A tryptophan, set in a strand at a site otherwise built mostly from helices, marks the surface that this nanobody is modelled against. The target is a bacterial antibiotic biosynthesis monooxygenase. All structures and binding effects described here come from computation, and none was measured at the bench.

Target sequence: MTFIVNTAWKHDSSIDWEKMQNGLNEVMSKSVPGCSVQWFEIDEHTHGSVATFPNKAAYDEMTNLRNNHRKEATDSGIKMIYEVIGHLKAEGKS

Starting nanobody: QVQLQESGGGLVQAGGSLRLSCATSTHLSDPLRSAWFRQAPGKEREFVAVLYMMFGRTDYANSVKNRFTISRDNAKNTVYLQMNSLKPEDTAVYYCAARGSKDDYGTLRKFANWGQGTQVTVSS

Residues are numbered sequentially along each chain, not by an antibody scheme. Every edit is made in the binder, and each mutant is built on and compared with the incumbent, the best design so far.

Arg57→Leu has a strongly negative predicted effect. In the starting design, this CDR2 arginine forms a salt bridge with the target's Asp12, hydrogen-bonds to Ser13 and the backbones of Ser76 and Gly77, and rests against Ser76 and Ile78. Leucine's side chain offers neither charge nor hydrogen bonds, which may be why the mutant finds no reliable pose.

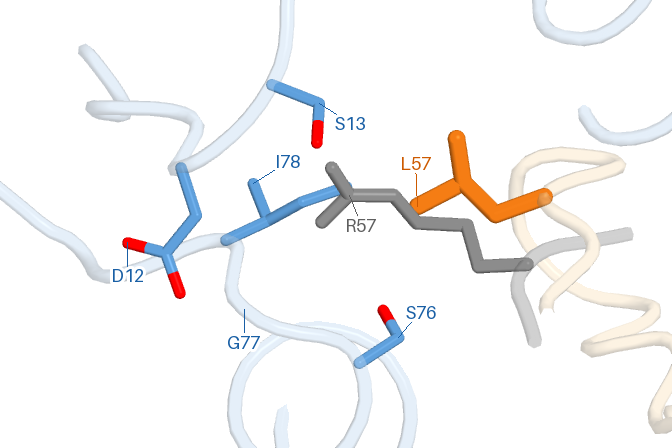
Arg57→Leu, with the old side chain in gray, the new one in orange, and target residues Asp12, Ser13, Ser76, Gly77 and Ile78 in blue. Here and below, any dashes link polar atoms that lie close in one sampled model; only those that persist from model to model count as bonds in the text.

With Met54→Trp, predicted binding is improved. The CDR2 methionine lies against the target's His69 and Glu72. Tryptophan keeps both and also reaches Glu26, Val27, Lys30, Leu65 and Asn68, so its broad ring probably covers helical surface that methionine leaves open. The binder's framework Lys76 also gains a salt bridge to target Glu26. This mutant becomes the incumbent.

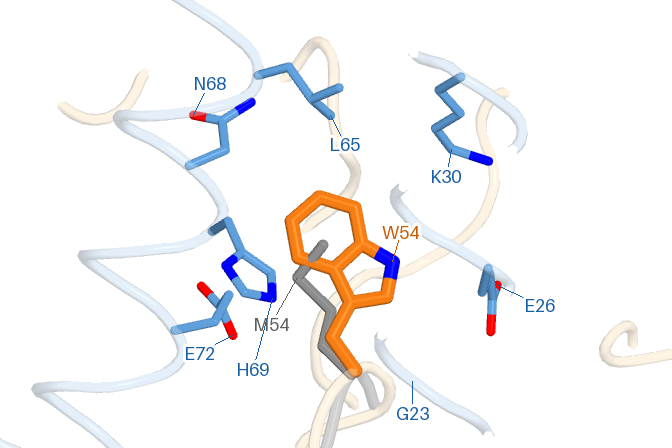
Met54→Trp among target residues including Glu26, Lys30, Leu65, Asn68, His69 and Glu72.

Met53→Phe + Thr107→Ser is more likely to bind, by the model, and both edits are carried forward. Neither position, in CDR2 and CDR3 respectively, holds a steady contact with the target before or after, although the binder's Leu108 now meets target Asp75. An indirect effect on loop shape is possible, but neither edit can be credited alone.

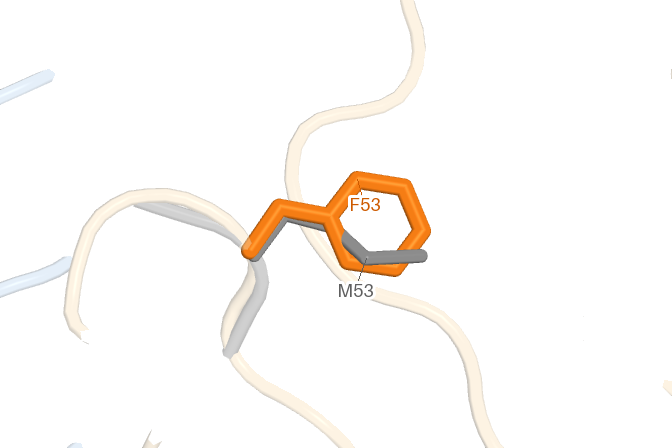
Met53→Phe, with no target residue near enough to be drawn.

Phe55→Tyr reduces predicted binding. The CDR2 phenylalanine nestles against the target's His69, Glu72, Ala73 and Ile78. Tyrosine gives up Glu72, reaches Met20 and Trp39, and hydrogen-bonds to His69. Added contacts need not help: burying a hydroxyl among largely nonpolar neighbours may cost more than the new bond repays.

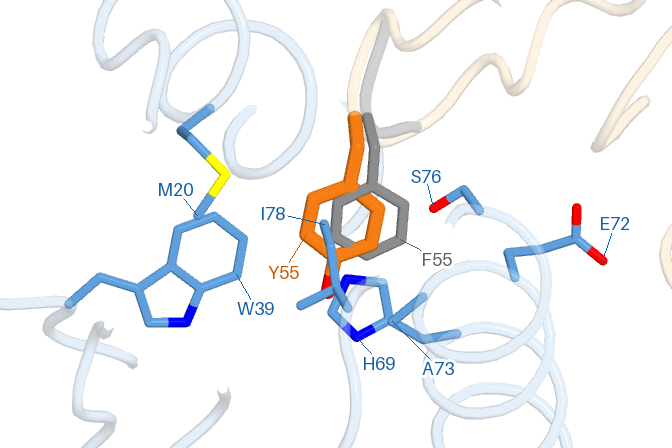
Phe55→Tyr beside target Met20, Trp39, His69, Glu72, Ala73 and Ile78.

Arg57→Tyr is much less likely to bind, by the model, which cannot place it with confidence. Tyrosine can donate a hydrogen bond, but its rigid, neutral ring seems a poor substitute for a flexible, charged chain that links the target's Asp12 and Ser13 with the backbone of Ser76.

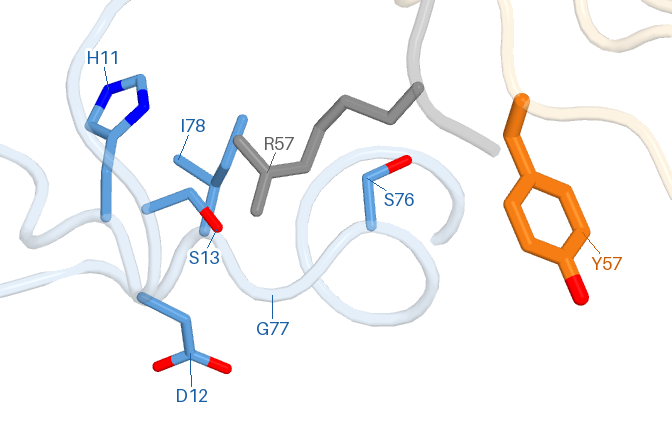
Arg57→Tyr near target Asp12, Ser13, Ser76 and Ile78.

For Tyr52→Leu + Leu108→Thr, the predicted effect is negative. Tyr52 in CDR2 hydrogen-bonds to the backbone of target Asp75 and leans on Asp75 and Ser76, whereas leucine keeps only the packing against Asp75. In CDR3, threonine loses the hold Leu108 has on that same aspartate.

The pose also shifts. The binder's Arg33 stops packing against Asp75, and its Trp54 leaves target Glu26 and Val27 for Gly23, Trp39 and the backbone of Lys19. A looser grip around Asp75 is a plausible cause, though the two edits cannot be separated.

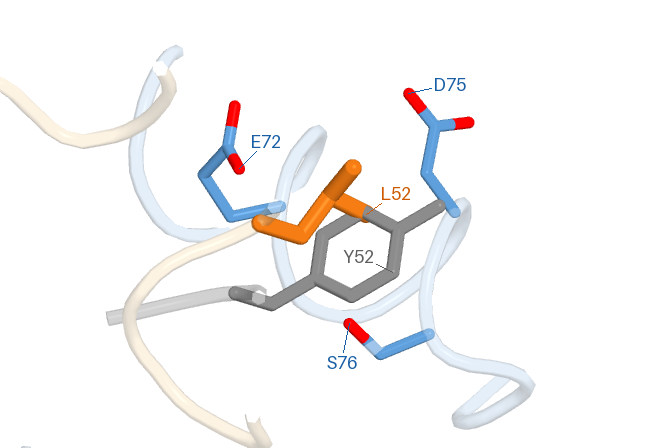
Tyr52→Leu beside target Glu72, Asp75 and Ser76.

Predicted binding falls sharply with Arg33→Gln. This CDR1 arginine forms salt bridges with the target's Glu72 and Asp75 and lies against the latter. Glutamine is polar but shorter and uncharged, and no dependable pose emerges, suggesting that this acidic patch needs a positive partner.

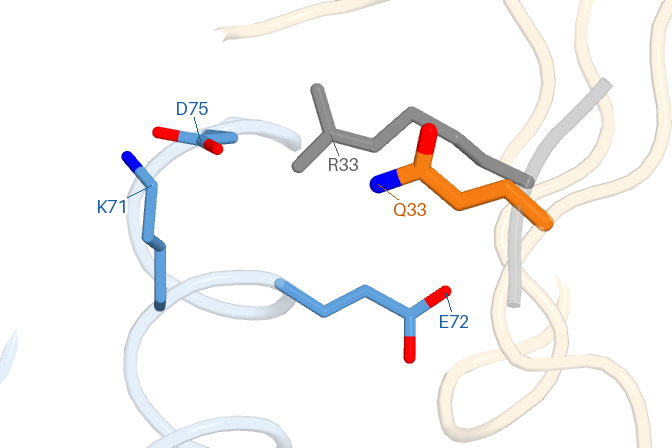
Arg33→Gln facing target Lys71, Glu72 and Asp75.

Arg57→Met greatly reduces predicted binding and leaves the complex without a convincing pose. Methionine has much of arginine's length and flexibility, but lacks the tip that bonds to target Asp12, Ser13 and Ser76. Reach alone appears insufficient.

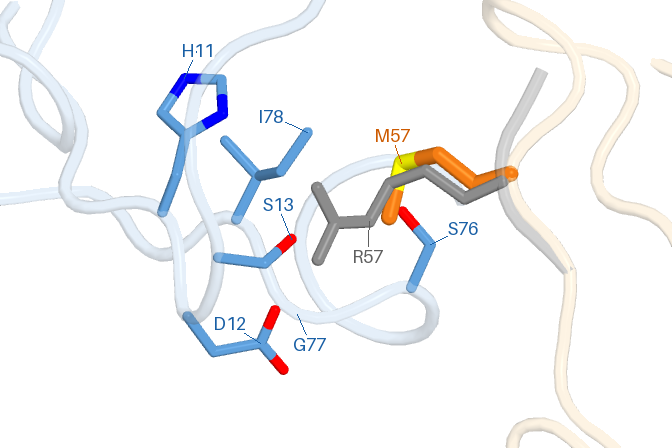
Arg57→Met, laid onto the earlier design's pose, near target Asp12, Ser13, Ser76 and Ile78.

The predicted effect of Phe55→Tyr + Arg57→Lys is strongly negative. Tyrosine again trades target Glu72 for Met20, Trp39 and a hydrogen bond to His69. Lysine reproduces arginine's contacts with the target, including the salt bridge to Asp12, so the contacts do not explain the size of the loss. Since Phe55→Tyr alone costs less, lysine probably adds to it, perhaps because its amine cannot match the hydrogen-bonding geometry of arginine's flat guanidinium group.

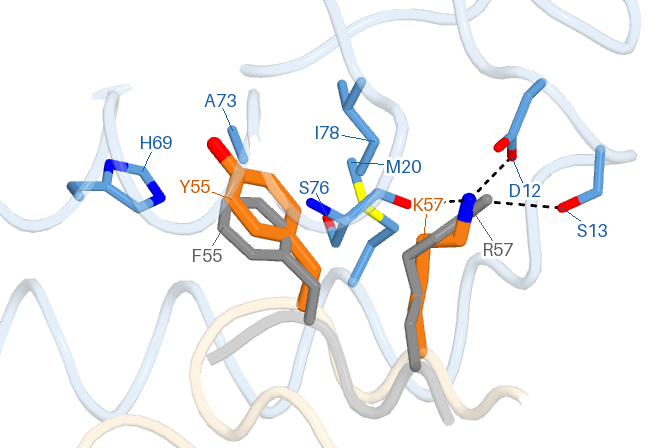
Phe55→Tyr + Arg57→Lys with target Asp12, Ser13, Met20, His69, Ala73, Ser76 and Ile78.

By the model, Arg33→His + Tyr52→Glu is far less likely to bind, and its placement is uncertain. Both original residues engage target Asp75. Histidine is mostly neutral and ill suited to replacing arginine's salt bridges, while glutamate brings a negative charge toward an acidic surface. Either edit, or both, could be responsible.

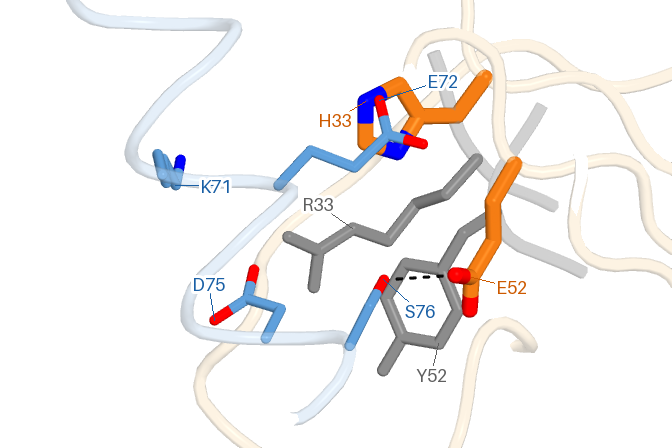
Arg33→His + Tyr52→Glu near target Lys71, Glu72, Asp75 and Ser76.

With Asp30→Ser, predicted binding is reduced. In the incumbent, this CDR1 aspartate lies against the target's Lys30 and forms a salt bridge with it. Serine only grazes the lysine, and the binder's Leu108 also slips off target Asp75. The lost charge pair is the simplest explanation.

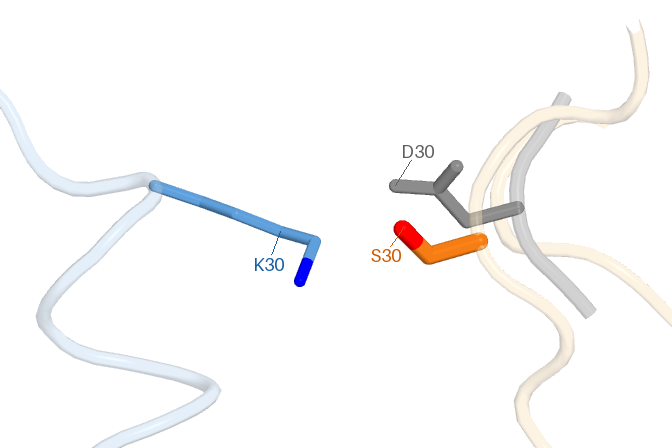
Asp30→Ser opposite the target's Lys30.

Leu108→Lys has a positive predicted effect and gives a new incumbent. Both side chains rest against target Asp75, and no salt bridge appears, so the contacts alone do not account for the gain. Lysine may preserve the packing through its hydrocarbon stem while its charge complements the acidic surroundings from a distance.

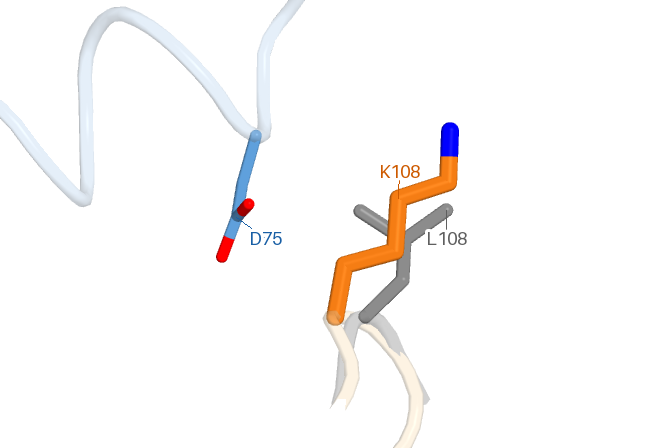
Leu108→Lys beside target Asp75.

Trp54→Phe + Phe55→Tyr is less likely to bind, by the model. The smaller ring at 54 keeps the target's Val27 and His69 and picks up Gly23 and Trp39, but lets go of Glu26, Leu65, Asn68 and Glu72. Tyr55 again hydrogen-bonds to His69 and reaches Met20 and Trp39. Because that tyrosine is already unfavorable by itself, the share due to Phe54 is unclear.

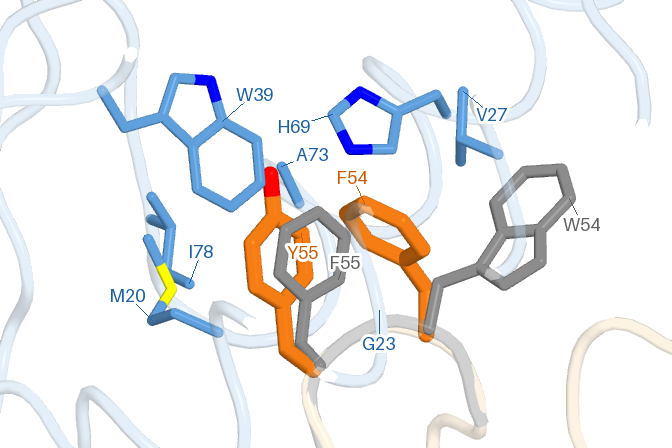
Trp54→Phe + Phe55→Tyr among target Met20, Gly23, Val27, Trp39, His69, Ala73 and Ile78.

For Arg57→Asn, the predicted effect is negative. Asparagine lies against target Ser76 and hydrogen-bonds to both its side chain and its backbone, but no longer reaches Asp12, Ser13 or Ile78. The binder's Gly56 also loses its backbone hydrogen bond to target Lys19. The bonds to Ser76 may partly compensate, as the loss is milder than with leucine, tyrosine or methionine.

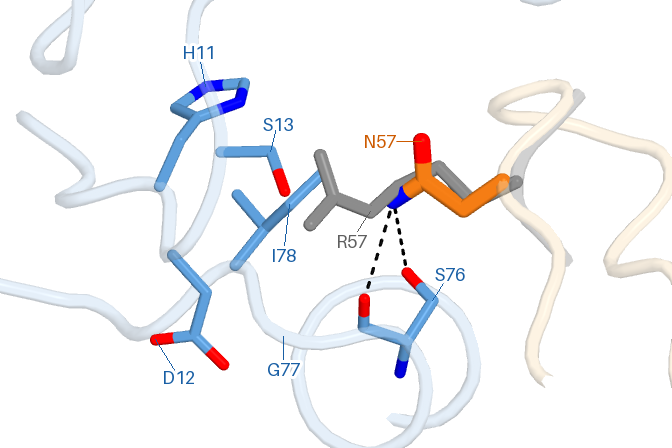
Arg57→Asn near target Asp12, Ser13, Ser76 and Ile78.

Phe53→Tyr leaves predicted binding essentially unchanged, and the incumbent keeps its phenylalanine. Neither ring makes lasting contact with the target, so the extra hydroxyl presumably has little to gain or disturb.

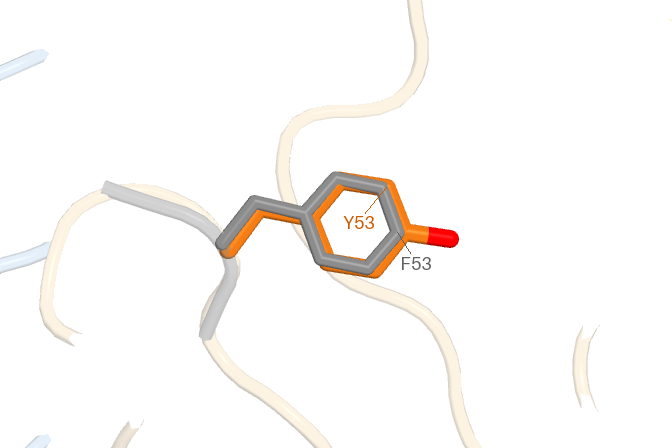
Phe53→Tyr, with no target residue within drawing range.

After Arg57→Ser, predicted binding is greatly reduced. Serine merely brushes target Ser76, arginine's other contacts disappear, and the binder's Gly106 loses its backbone hydrogen bond to target Lys71. Although polar, serine seems too short to make even the bonds that asparagine manages.

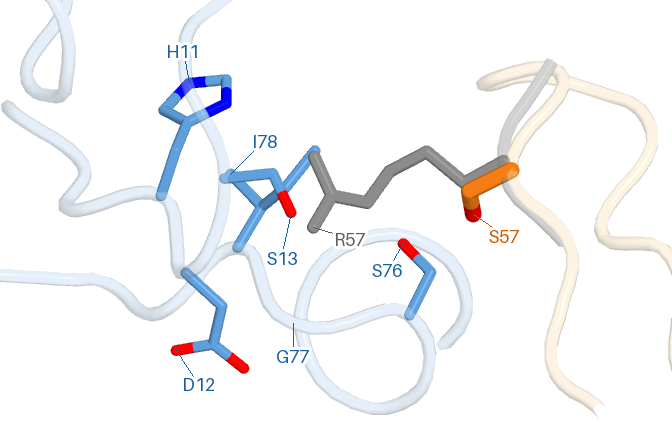
Arg57→Ser near target Asp12, Ser13, Ser76 and Ile78.

Phe55→Pro makes binding far less likely, by the model. Proline keeps the contact with target Ile78 but abandons His69, Glu72 and Ala73. The neighbouring binder residue Trp54 moves from target Glu26, Val27 and Leu65 toward Gly23, Trp39 and Ala73. Removing the aromatic ring probably leaves a gap, and proline's constrained backbone may also distort CDR2.

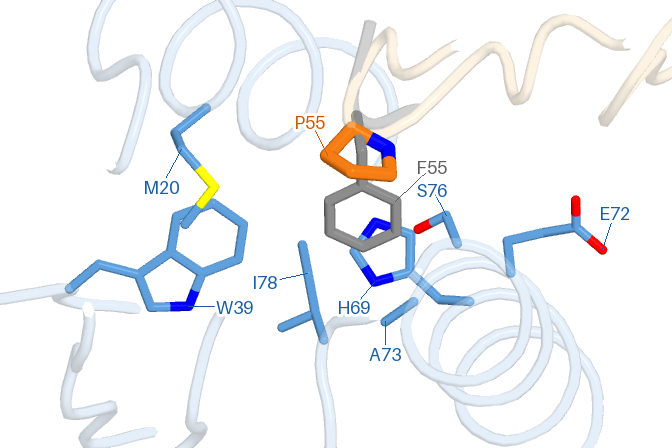
Phe55→Pro beside target Met20, Trp39, His69, Glu72, Ala73 and Ile78.

The best design overall carries Met53→Phe + Met54→Trp + Thr107→Ser + Leu108→Lys. Its predicted binding is greatly improved over the starting nanobody, and its interface is modelled with confidence.

Final nanobody: QVQLQESGGGLVQAGGSLRLSCATSTHLSDPLRSAWFRQAPGKEREFVAVLYFWFGRTDYANSVKNRFTISRDNAKNTVYLQMNSLKPEDTAVYYCAARGSKDDYGSKRKFANWGQGTQVTVSS

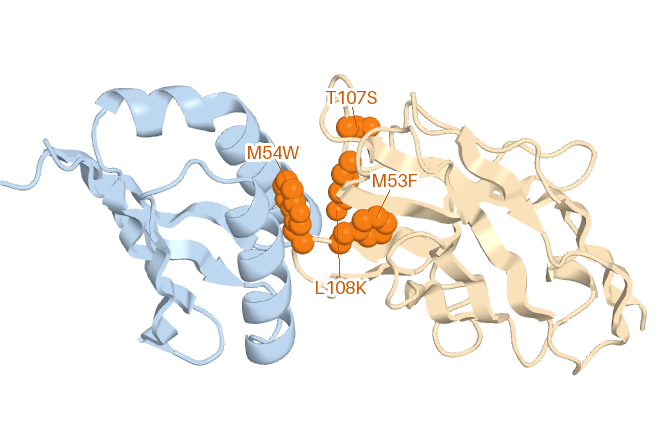
The final complex, with the target in pale blue, the binder in pale orange, and side chains that differ from the start as orange spheres.

Against this target, the predictions favor an aromatic centre in CDR2 flanked by well-matched charges. Binder position 54 does best with tryptophan, spanning the helical surface from target Glu26 and Val27 to Leu65, His69 and Glu72. Position 55 prefers phenylalanine against target Ala73 and Ile78. Arginine is favored at 57, facing the target's Asp12, Ser13 and Ser76, and at 33, facing its Glu72 and Asp75.

Around this core, the model prefers aspartate at binder position 30, opposite target Lys30, and lysine over leucine at 108, beside target Asp75. Tyr52 is worth keeping, although it is only ever changed alongside another residue, and position 53 accepts either phenylalanine or tyrosine. Untested support comes from the binder's Leu32, Gly56, Ser101, Tyr105 and Gly106, and from its framework Arg72 and Lys76, both paired with target Glu26.

The predictions argue against removing either key arginine, assuming that lysine can stand in at 57, putting tyrosine or proline at 55, or giving up the charge at binder position 30. They also caution against judging an edit by its contacts alone, since a new hydrogen bond can accompany weaker predicted binding.